# Binding an exposed strand on an NADPH-dependent FMN reductase-like protein

The edge of a β-sheet offers hydrogen bonds to any strand that can line up beside it. Water satisfies the same groups, however, so a binder must also fit its side chains to the surroundings. Here the edge lies among helices and loops that mix charged and nonpolar residues, and belongs to an NADPH-dependent FMN reductase-like domain-containing protein from Chloroflexota.

Target sequence: MSDRLKVLAISGSVRESSFNTALLKAASELTGSEFEFEFYDGIAQLPIFSQELEGTNRPKQATDLDEVIRATDAVLISTPEYNGSLPGGLKNLLDWGSRPYANGPFAGKPVAVISTSTGRYGGARAVEATSDILRHIGASVLNDRLTVASAQSKIDSEGVLRDDITKRSLAHIVERLRDLAKFGVAA

Starting minibinder, 64 residues: MKAIIKDNKLIVKDDDGNIIPLNGGYFLIVDEDGELYVPVSKDIDDLDEEDNKVKVTWEDDLDD

Predicted complex (target, then binder):
């Protein structure tokens, strides 16, 4: 492992302006030189998973996803909550990331899941659902979870996180993810 | 009940000062007013209950 922890940031939103994308940007700016963030930007372009596409017809986008997940030390996912669960695009990403069976790029991968929304619960059900899927496909999911309510009062019109408690909580989660990645436990 | 983040760890104590184990993890919730809470129940359906949430402070913010 290099001196810097590589973190792949994945937003569950396909929207260009997303509060969950803003949380990920804030995470990268709040954490110091110990971390190197890379942002995944292919979720909207990822074809819908089908077993027929796993072989010689495998989309380049699925191969690219596999490569970036395998190359990173840890993954941070920030997702909106749609209909009490994770967005369909994120589910599709996880379907691709579960392949090949038992040896997908998420197997053993340290992952943290967070959420924000304009509502009062901040996406807690999406965090739970996403974490359950990740554990099922073999990821090492951080048990510590973060939800941020009323995103519109904490993230300004330029997409900048202004709320100090949210900043401190987000930094705490990223540091816990580092401990999971380095030591196999978040002590 | 009190909850404190110290040295990048969440510590929850009951009213008698006993540490409550957080085996299986915890939710950190930043609420509508920007205050940080942890629920005492792991049941997601209990997240909205008033007596289910414990306010979290950082040790650096406490008056000694």
């Amino acid at each position: 492992m290099s001196d810097r922890l590589k973190v792949l940031a994945i937003s569950g939103s396909v929207r260009e302006s997303s509060f969950n994308t803003a949380l990920l940007k804030a995470a990268s700016e709040l954490t110091g030189s110990e971390f190197e963030f890379e942002f995944y930007d292919g979720i909207a372009q990822l074809p819908i998973f089908s077993q027929e596409l796993e072989g010689t017809n495998r989309p380049k986008q699925a191969t690219d996803l596999d490569e970036v997940i395998r190359a990173t030390d840890a993954v941070l996912i920030s997702t909106p909550e749609y209909n009490g669960s994770l967005p369909g695009g994120l589910k599709n990403l996880l379907d691709w990331g579960s392949r090949p069976y038992a040896n997908g790029p998420f197997a053993g991968k340290p992952v943290a899941v967070i959420s924000t929304s304009t509502g009062r619960y901040g996406g807690a059900r999406a965090v739970e659902a996403t974490s359950d899927i990740l554990r099922h496909i073999g990821a090492s999911v951080l048990n510590d979870r973060l939800t941020v309510a009323s995103a519109q009062s904490k993230i300004d019109s330029e997409g900048v996180l202004r709320d100090d408690i949210t900043k401190r909580s987000l930094a705490h989660i990223v540091e816990r993810l580092r401990d999971l990645a380095k030591f196999g436990v978040a002590a | 009940m009190k909850a404190i983040i110290k040295d990048n760890k969440l510590i929850v104590k009951d009213d008698d000062g006993n540490i409550i184990p957080l085996n299986g993890g915890y939710f950190l919730i930043v609420d509508e007013d920007g205050e940080l809470y942890v629920p005492v129940s792991k049941d997601i359906d209990d997240l909205d209950e008033e007596d289910n949430k414990v306010k979290v402070t950082w040790e650096d913010d406490l008056d000694d």

All structures and effects on binding described here are computed predictions, not measurements. Residues numbered above 100 belong to the target, and the others to the binder.

In the starting model, the binder's third strand pairs with the target through backbone hydrogen bonds from Tyr26, Leu28 and Val30 to Arg145, Thr147 and Ala149. On one flank, Asp45 and Asp48 form salt bridges with Arg125 and Arg120. On the other, Trp58 and Asp61 meet the helix carrying Arg168. Each mutant is made from, and compared with, the best design so far.

## G24E+V30A

The G24E+V30A mutant is predicted to bind worse than the starting design. Glu24, in a loop, gains a salt bridge with Arg135. Ala30 preserves the strand pairing and touches Val148, but trades valine's packing against Lys154 for a backbone hydrogen bond. The smaller side chain may fill this space poorly, though either substitution could be responsible.

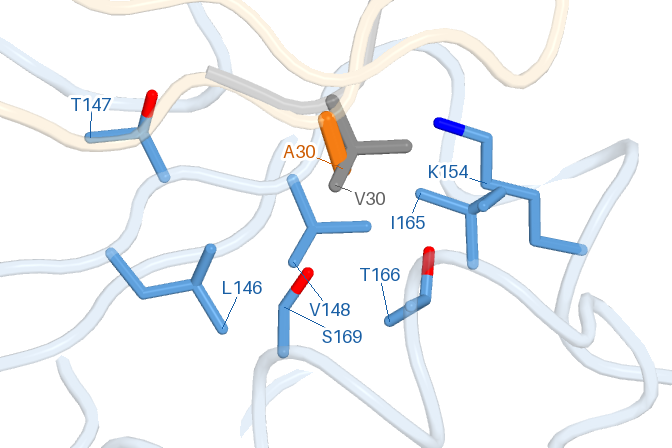
V30A near target Val148, Lys154 and Ile165, with the old side chain gray, the new one orange and target residues blue. The close-ups each come from a single predicted structure, whose polar contacts are dashed; the text counts only contacts that most of the models share.

## L36Q+D48E

With L36Q+D48E, computed binding falls sharply, and the mutant cannot be placed reliably on the target. Leu36, in the fourth strand, only grazes Ile165 and Ser169, whereas Asp48 engages both Arg120 and Tyr121. A longer acid might misplace the charge, or glutamine might disturb the binder's core.

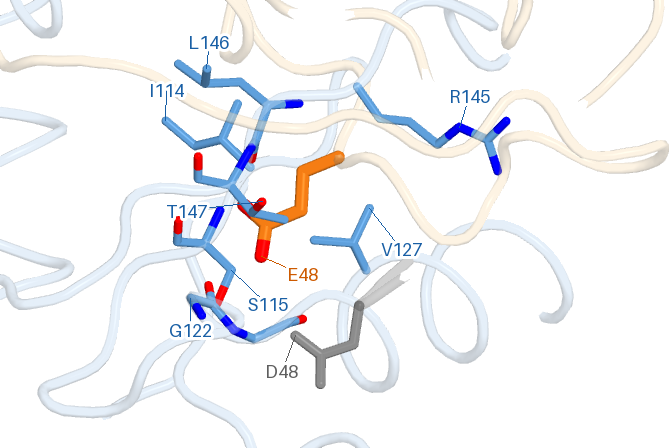
D48E laid onto the earlier design's pose, with target Gly122, Gly123, Val127 and Thr147.

## L28A+E32G

L28A+E32G underperforms in silico. Ala28 retains leucine's backbone bonds to Arg145 and Thr147, while Gly32 gives up the glutamate's contact with Arg120. Removing side-chain bulk and loosening a loop could both contribute.

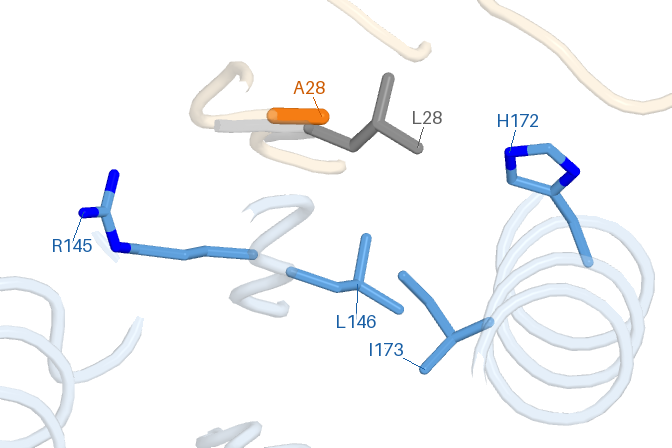
L28A beside target Arg145, Leu146, His172 and Ile173.

## E32G+G34D

The modelled interface deteriorates with E32G+G34D. The Arg120 contact again disappears, and Asp34, replacing a glycine in the fourth strand, lands close to Asp163. Repulsion between these acids is a plausible cost, which a new Asp60–Arg168 salt bridge does not offset.

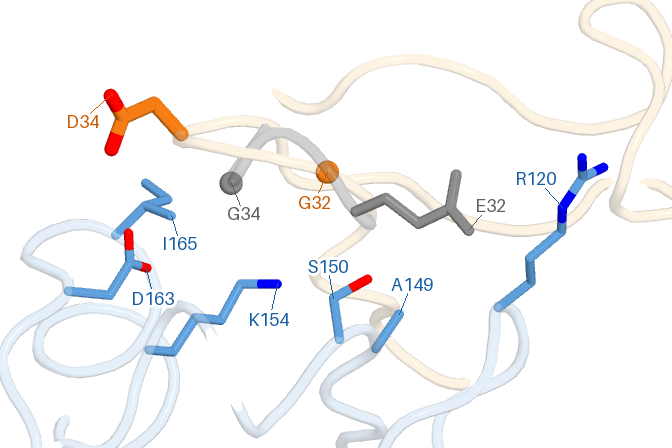
E32G+G34D with target Arg120, Lys154 and Asp163.

## L47Y+D48H

L47Y+D48H leaves computed binding about the same. Tyr47, like the leucine, only brushes Ala124. His48 loses the Arg120 salt bridge but still rests against Tyr121 and hydrogen-bonds to its backbone. In this pairing the charge appears dispensable, perhaps because the hold on Tyr121 survives.

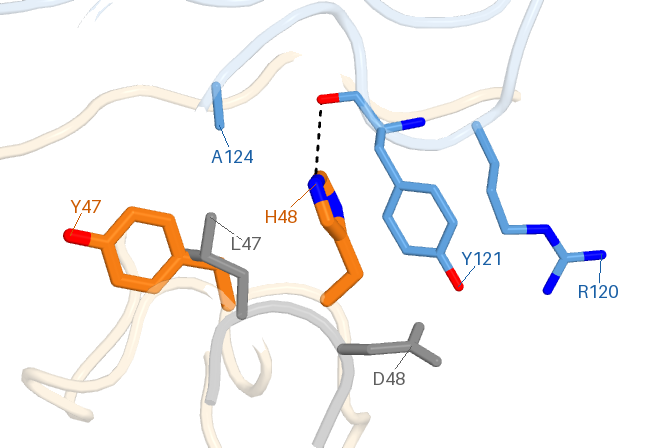
L47Y+D48H near target Arg120, Tyr121 and Ala124.

## F27M+L28Y

F27M+L28Y performs much like the starting design in silico. Met27 keeps phenylalanine's contacts with Ala124, Val127 and Thr147, exchanging Arg145 for Glu128. Tyr28 reaches Asp144, Leu146 and Ile173 and hydrogen-bonds to His172. Meanwhile Tyr26 no longer lies against Asp144, nor Ile44 against Glu128, so gains and losses may cancel.

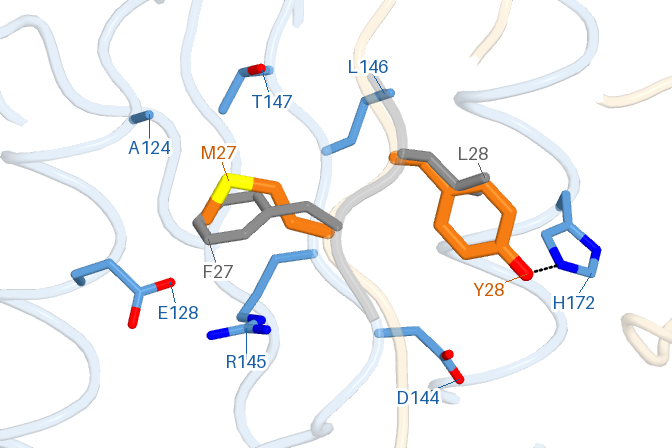
F27M+L28Y among target Ala124, Glu128, Asp144, Leu146 and His172.

## W58E

W58E is predicted to bind far worse, and no dependable arrangement of the complex emerges. From its loop, Trp58 spreads across Ile165, Arg168 and Ser169. Glutamate could in principle pair with the arginine, but it lacks the broad ring that this helix face seems to need.

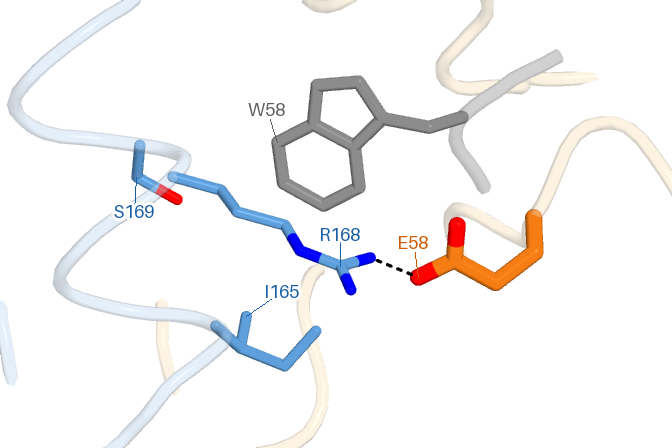
W58E facing target Ile165, Arg168 and Ser169.

## N23D+F27I

The modelled interface improves with N23D+F27I, which becomes the best design so far. Asp23 comes only lightly against Asn143, where the asparagine had no steady partner. Ile27 contacts Glu128 and Leu146 as well as phenylalanine's partners Val127, Arg145 and Thr147. Nearby, Tyr26 adds a backbone hydrogen bond to Arg145, and Val30 reaches Ile165.

Isoleucine's β-branched side chain favors extended conformations and may help seat the strand. Neither substitution is tested alone, so both are carried forward with shared credit.

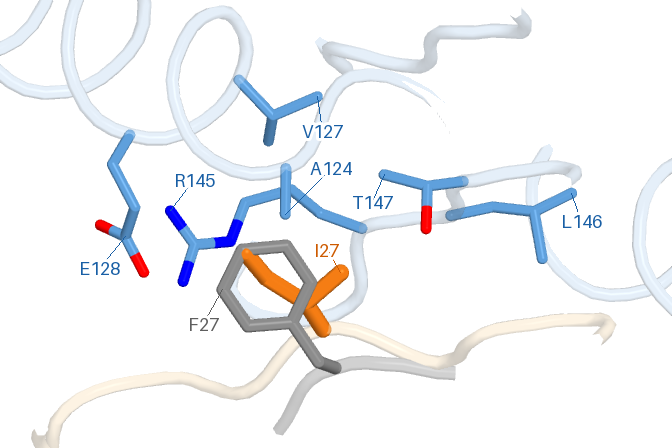
F27I among target Val127, Glu128, Arg145, Leu146 and Thr147.

## V30Y

Computed binding drops steeply with V30Y, leaving the binder's position uncertain. Val30 sits against Val148, Lys154 and Ile165 while its backbone bonds to Thr147 and Ala149. A tyrosine ring probably overfills this space and pries the paired strands apart.

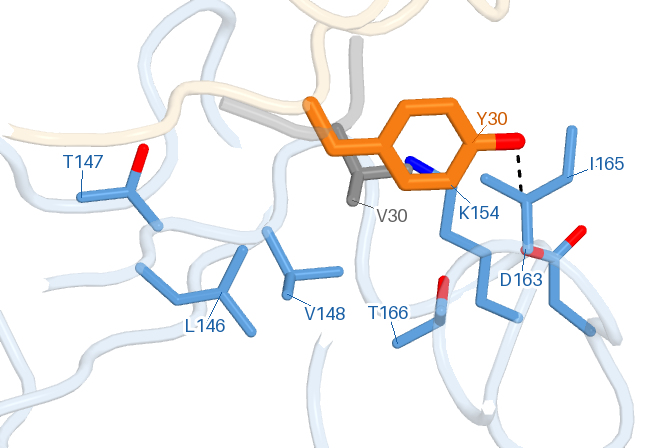
V30Y near target Val148, Lys154, Asp163 and Ile165.

## Y26D+L28V

Y26D+L28V underperforms badly in silico and yields no trustworthy complex. Both substitutions fall on residues that pair with the target's backbone, and Tyr26 also lies against Asp144 and hydrogen-bonds to it. Replacing that ring with a like charge is a likely liability, although Val28 may contribute.

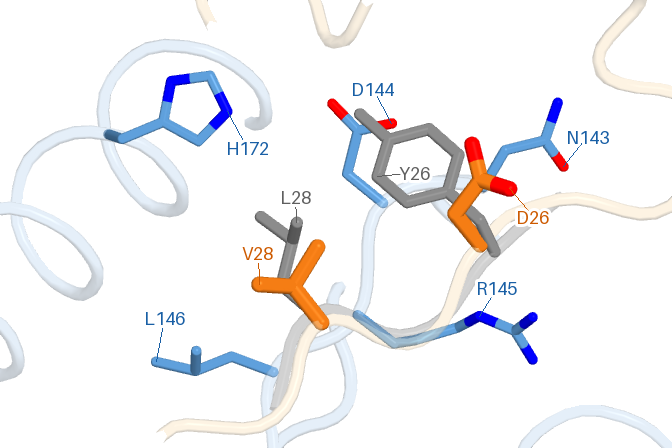
Y26D+L28V alongside target Asn143, Asp144, Arg145 and His172.

## K9E+V30I

K9E+V30I is predicted to bind worse. Position 9, in the second strand, stays at the fringe of His172 and Arg176 despite its reversed charge. Ile30 keeps valine's contacts and adds Leu146 and Thr166. Broader contact need not mean better fit: the extra carbon may crowd the site, though Glu9 cannot be excluded as the cause.

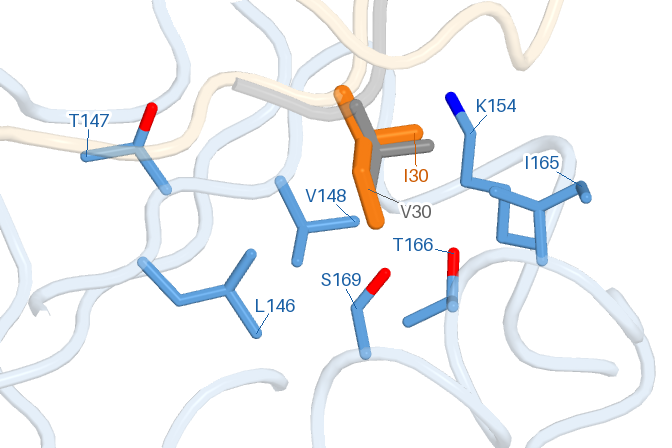
V30I with target Leu146, Val148, Lys154, Ile165 and Thr166.

## D45Y

D45Y makes little difference to computed binding and is not retained. The salt bridge from this loop to Arg125 gives way to packing against Ala124 and Arg125, a hydrogen bond to Glu128 and a backbone bond to Tyr121. Asp48 loses its own hydrogen bond to Tyr121. The ring's contacts seem roughly to replace what is lost.

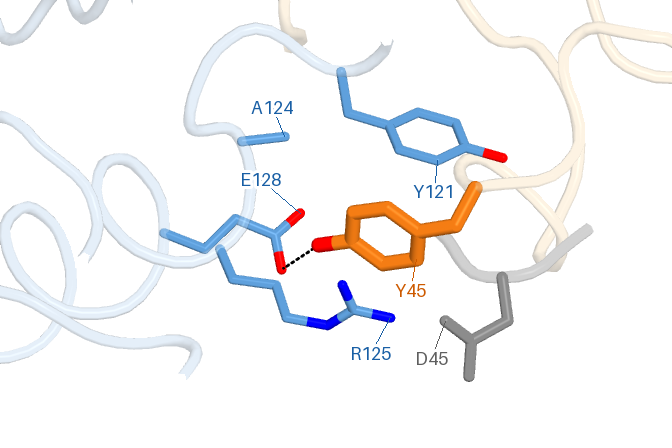
D45Y against target Tyr121, Ala124, Arg125 and Glu128.

## G25E+I29R

With G25E+I29R, the modelled interface deteriorates. Glu25 forms salt bridges with Arg135 and Arg145, where glycine made little contact, while Arg29 remains as peripheral as the isoleucine. Ile27 loses Val127, and Leu47 slips off Tyr121. Exposed salt bridges compete with water and may not repay the lost packing.

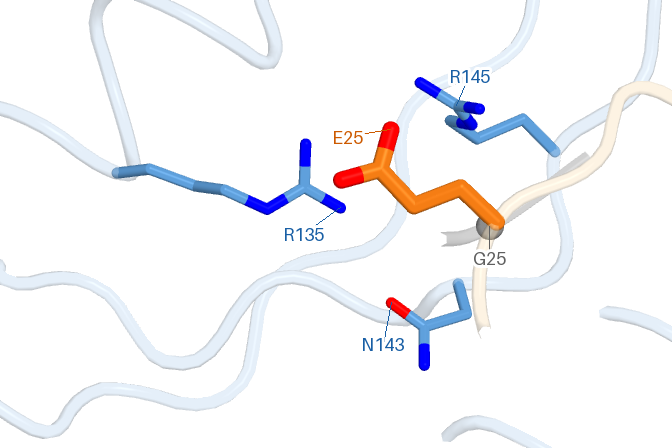
G25E near target Arg135, Asn143 and Arg145.

## L28F

L28F underperforms the best design so far in silico. Phe28 keeps the backbone pairing and adds contacts with Asp144, Leu146 and His172, so the contacts alone do not explain the decline. It lacks the hydrogen bond to His172 made by Tyr28, but that mutant also differs at other positions.

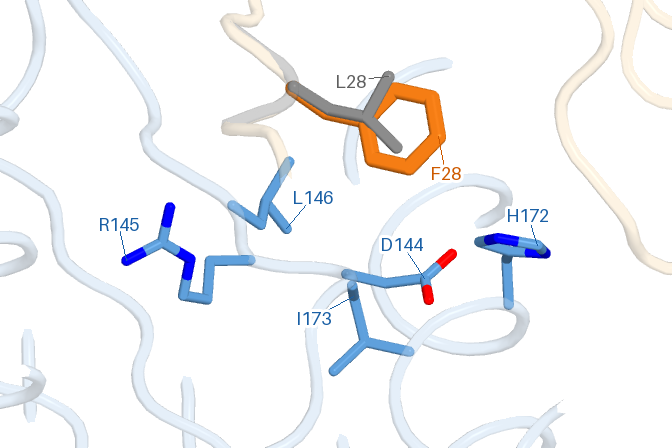
L28F beside target Asp144, Leu146, His172 and Ile173.

## K53L

Computed binding goes up with K53L, and this mutant becomes the best design so far. Lys53, in the fifth strand, has no steady target contact, and leucine only skims Tyr121. The main changes occur around it: Ile29 and Asp48 now lie against Tyr121, and the Leu47 backbone hydrogen-bonds to it. Replacing a charge with a nonpolar group may help these residues close around the ring.

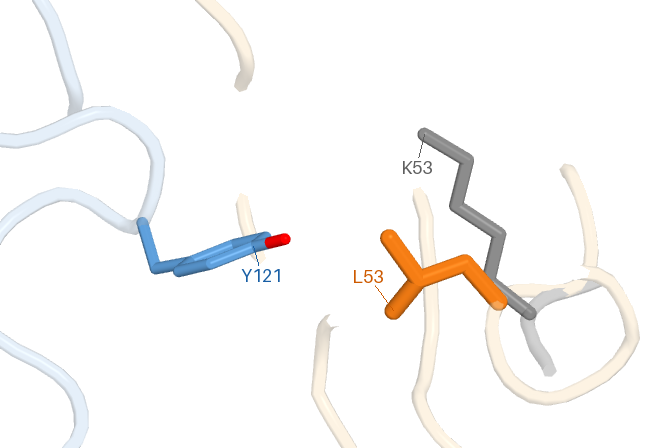
K53L near target Tyr121.

## L47P

The L47P mutant is predicted to bind worse. Leu47 offers Tyr121 both packing and a backbone hydrogen bond, and proline keeps neither. Ile29 also loses Tyr121, while Ile27 and Ile44 lose Ala124. Proline's constrained backbone probably reshapes the loop, with effects that spread to its neighbors.

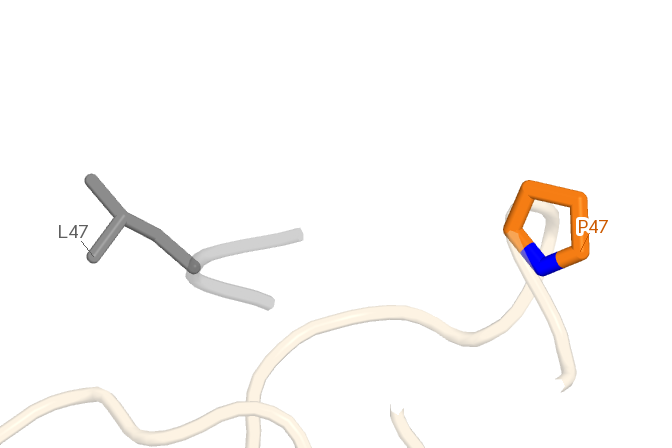
L47P with the old binder laid onto the new pose, and no target residue close enough to be drawn.

## G25I+E32S

Computed binding goes down with G25I+E32S. Both loop positions go from marginal to definite contact: Ile25 rests against Asn143 and Ser32 hydrogen-bonds to Ser150. Between them, however, Ile27 loses Ala124 and Val127, and Tyr26 loses a backbone bond to Arg145. Gains at the strand's ends may come at the expense of its middle.

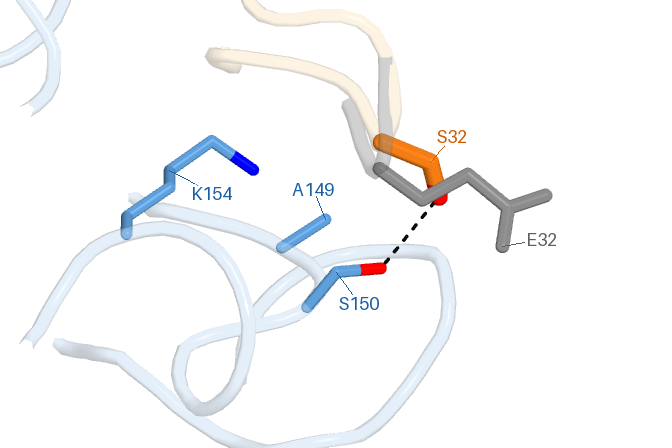
E32S near target Ala149, Ser150 and Lys154.

## I29V

I29V underperforms in silico. Ile29 reaches from the pairing strand to Tyr121, whereas valine, one carbon shorter, loses that contact and only grazes Thr147. Both residues suit a strand, so reach is the likelier explanation.

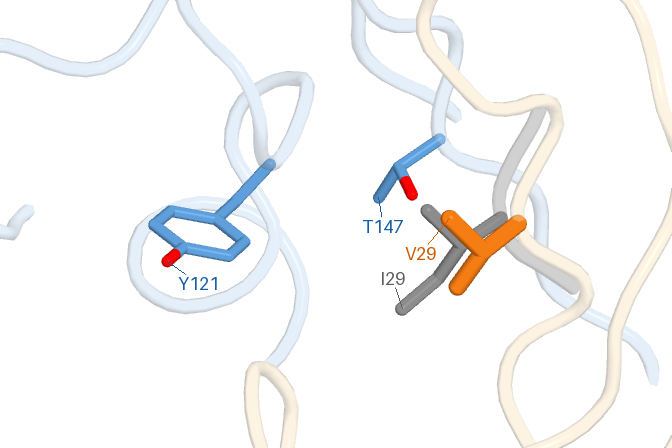
I29V with target Tyr121 and Thr147.

## The final design

The best design overall is N23D+F27I+K53L. It is predicted to bind far better than the start, and its interface is modelled with confidence.

Final sequence: MKAIIKDNKLIVKDDDGNIIPLDGGYILIVDEDGELYVPVSKDIDDLDEEDNLVKVTWEDDLDD

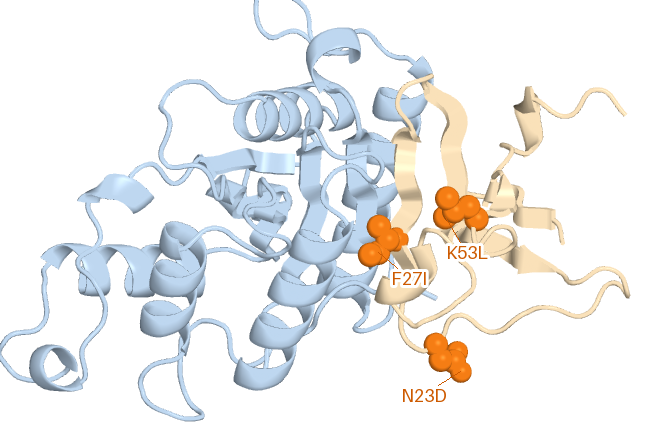
The final complex, with the target pale blue, the binder pale orange and side chains that differ from the start as orange spheres.

## What the target wants

The predictions favor a strand whose positions 26, 28 and 30 pair with the target's backbone from Asn143 to Ala149. The preferred side chains are tyrosine at 26 against Asp144, isoleucine at 27 (introduced alongside Asp23) against Ala124 and Val127, leucine at 28, and a compact valine at 30 against Val148 and Lys154.

On one flank, the models favor enclosing Tyr121 with Ile29, Leu47 and Asp48, supported by nonpolar Leu53. The salt bridges from positions 45 and 48 appear replaceable when other contacts take over. On the opposite flank, they favor a large aromatic at 58 against the Arg168 helix, with Asp61 pairing with that arginine.

The predictions argue against a ring at 30, phenylalanine at 28, a shorter side chain at 29, proline at 47 and glutamate at 58. Less certainly, since these come from double mutants, they disfavor acids beside Asp144 or Asp163 and replacing Gly25 or Glu32. Added contacts at the rim bring no predicted benefit when packing along the central strand is lost.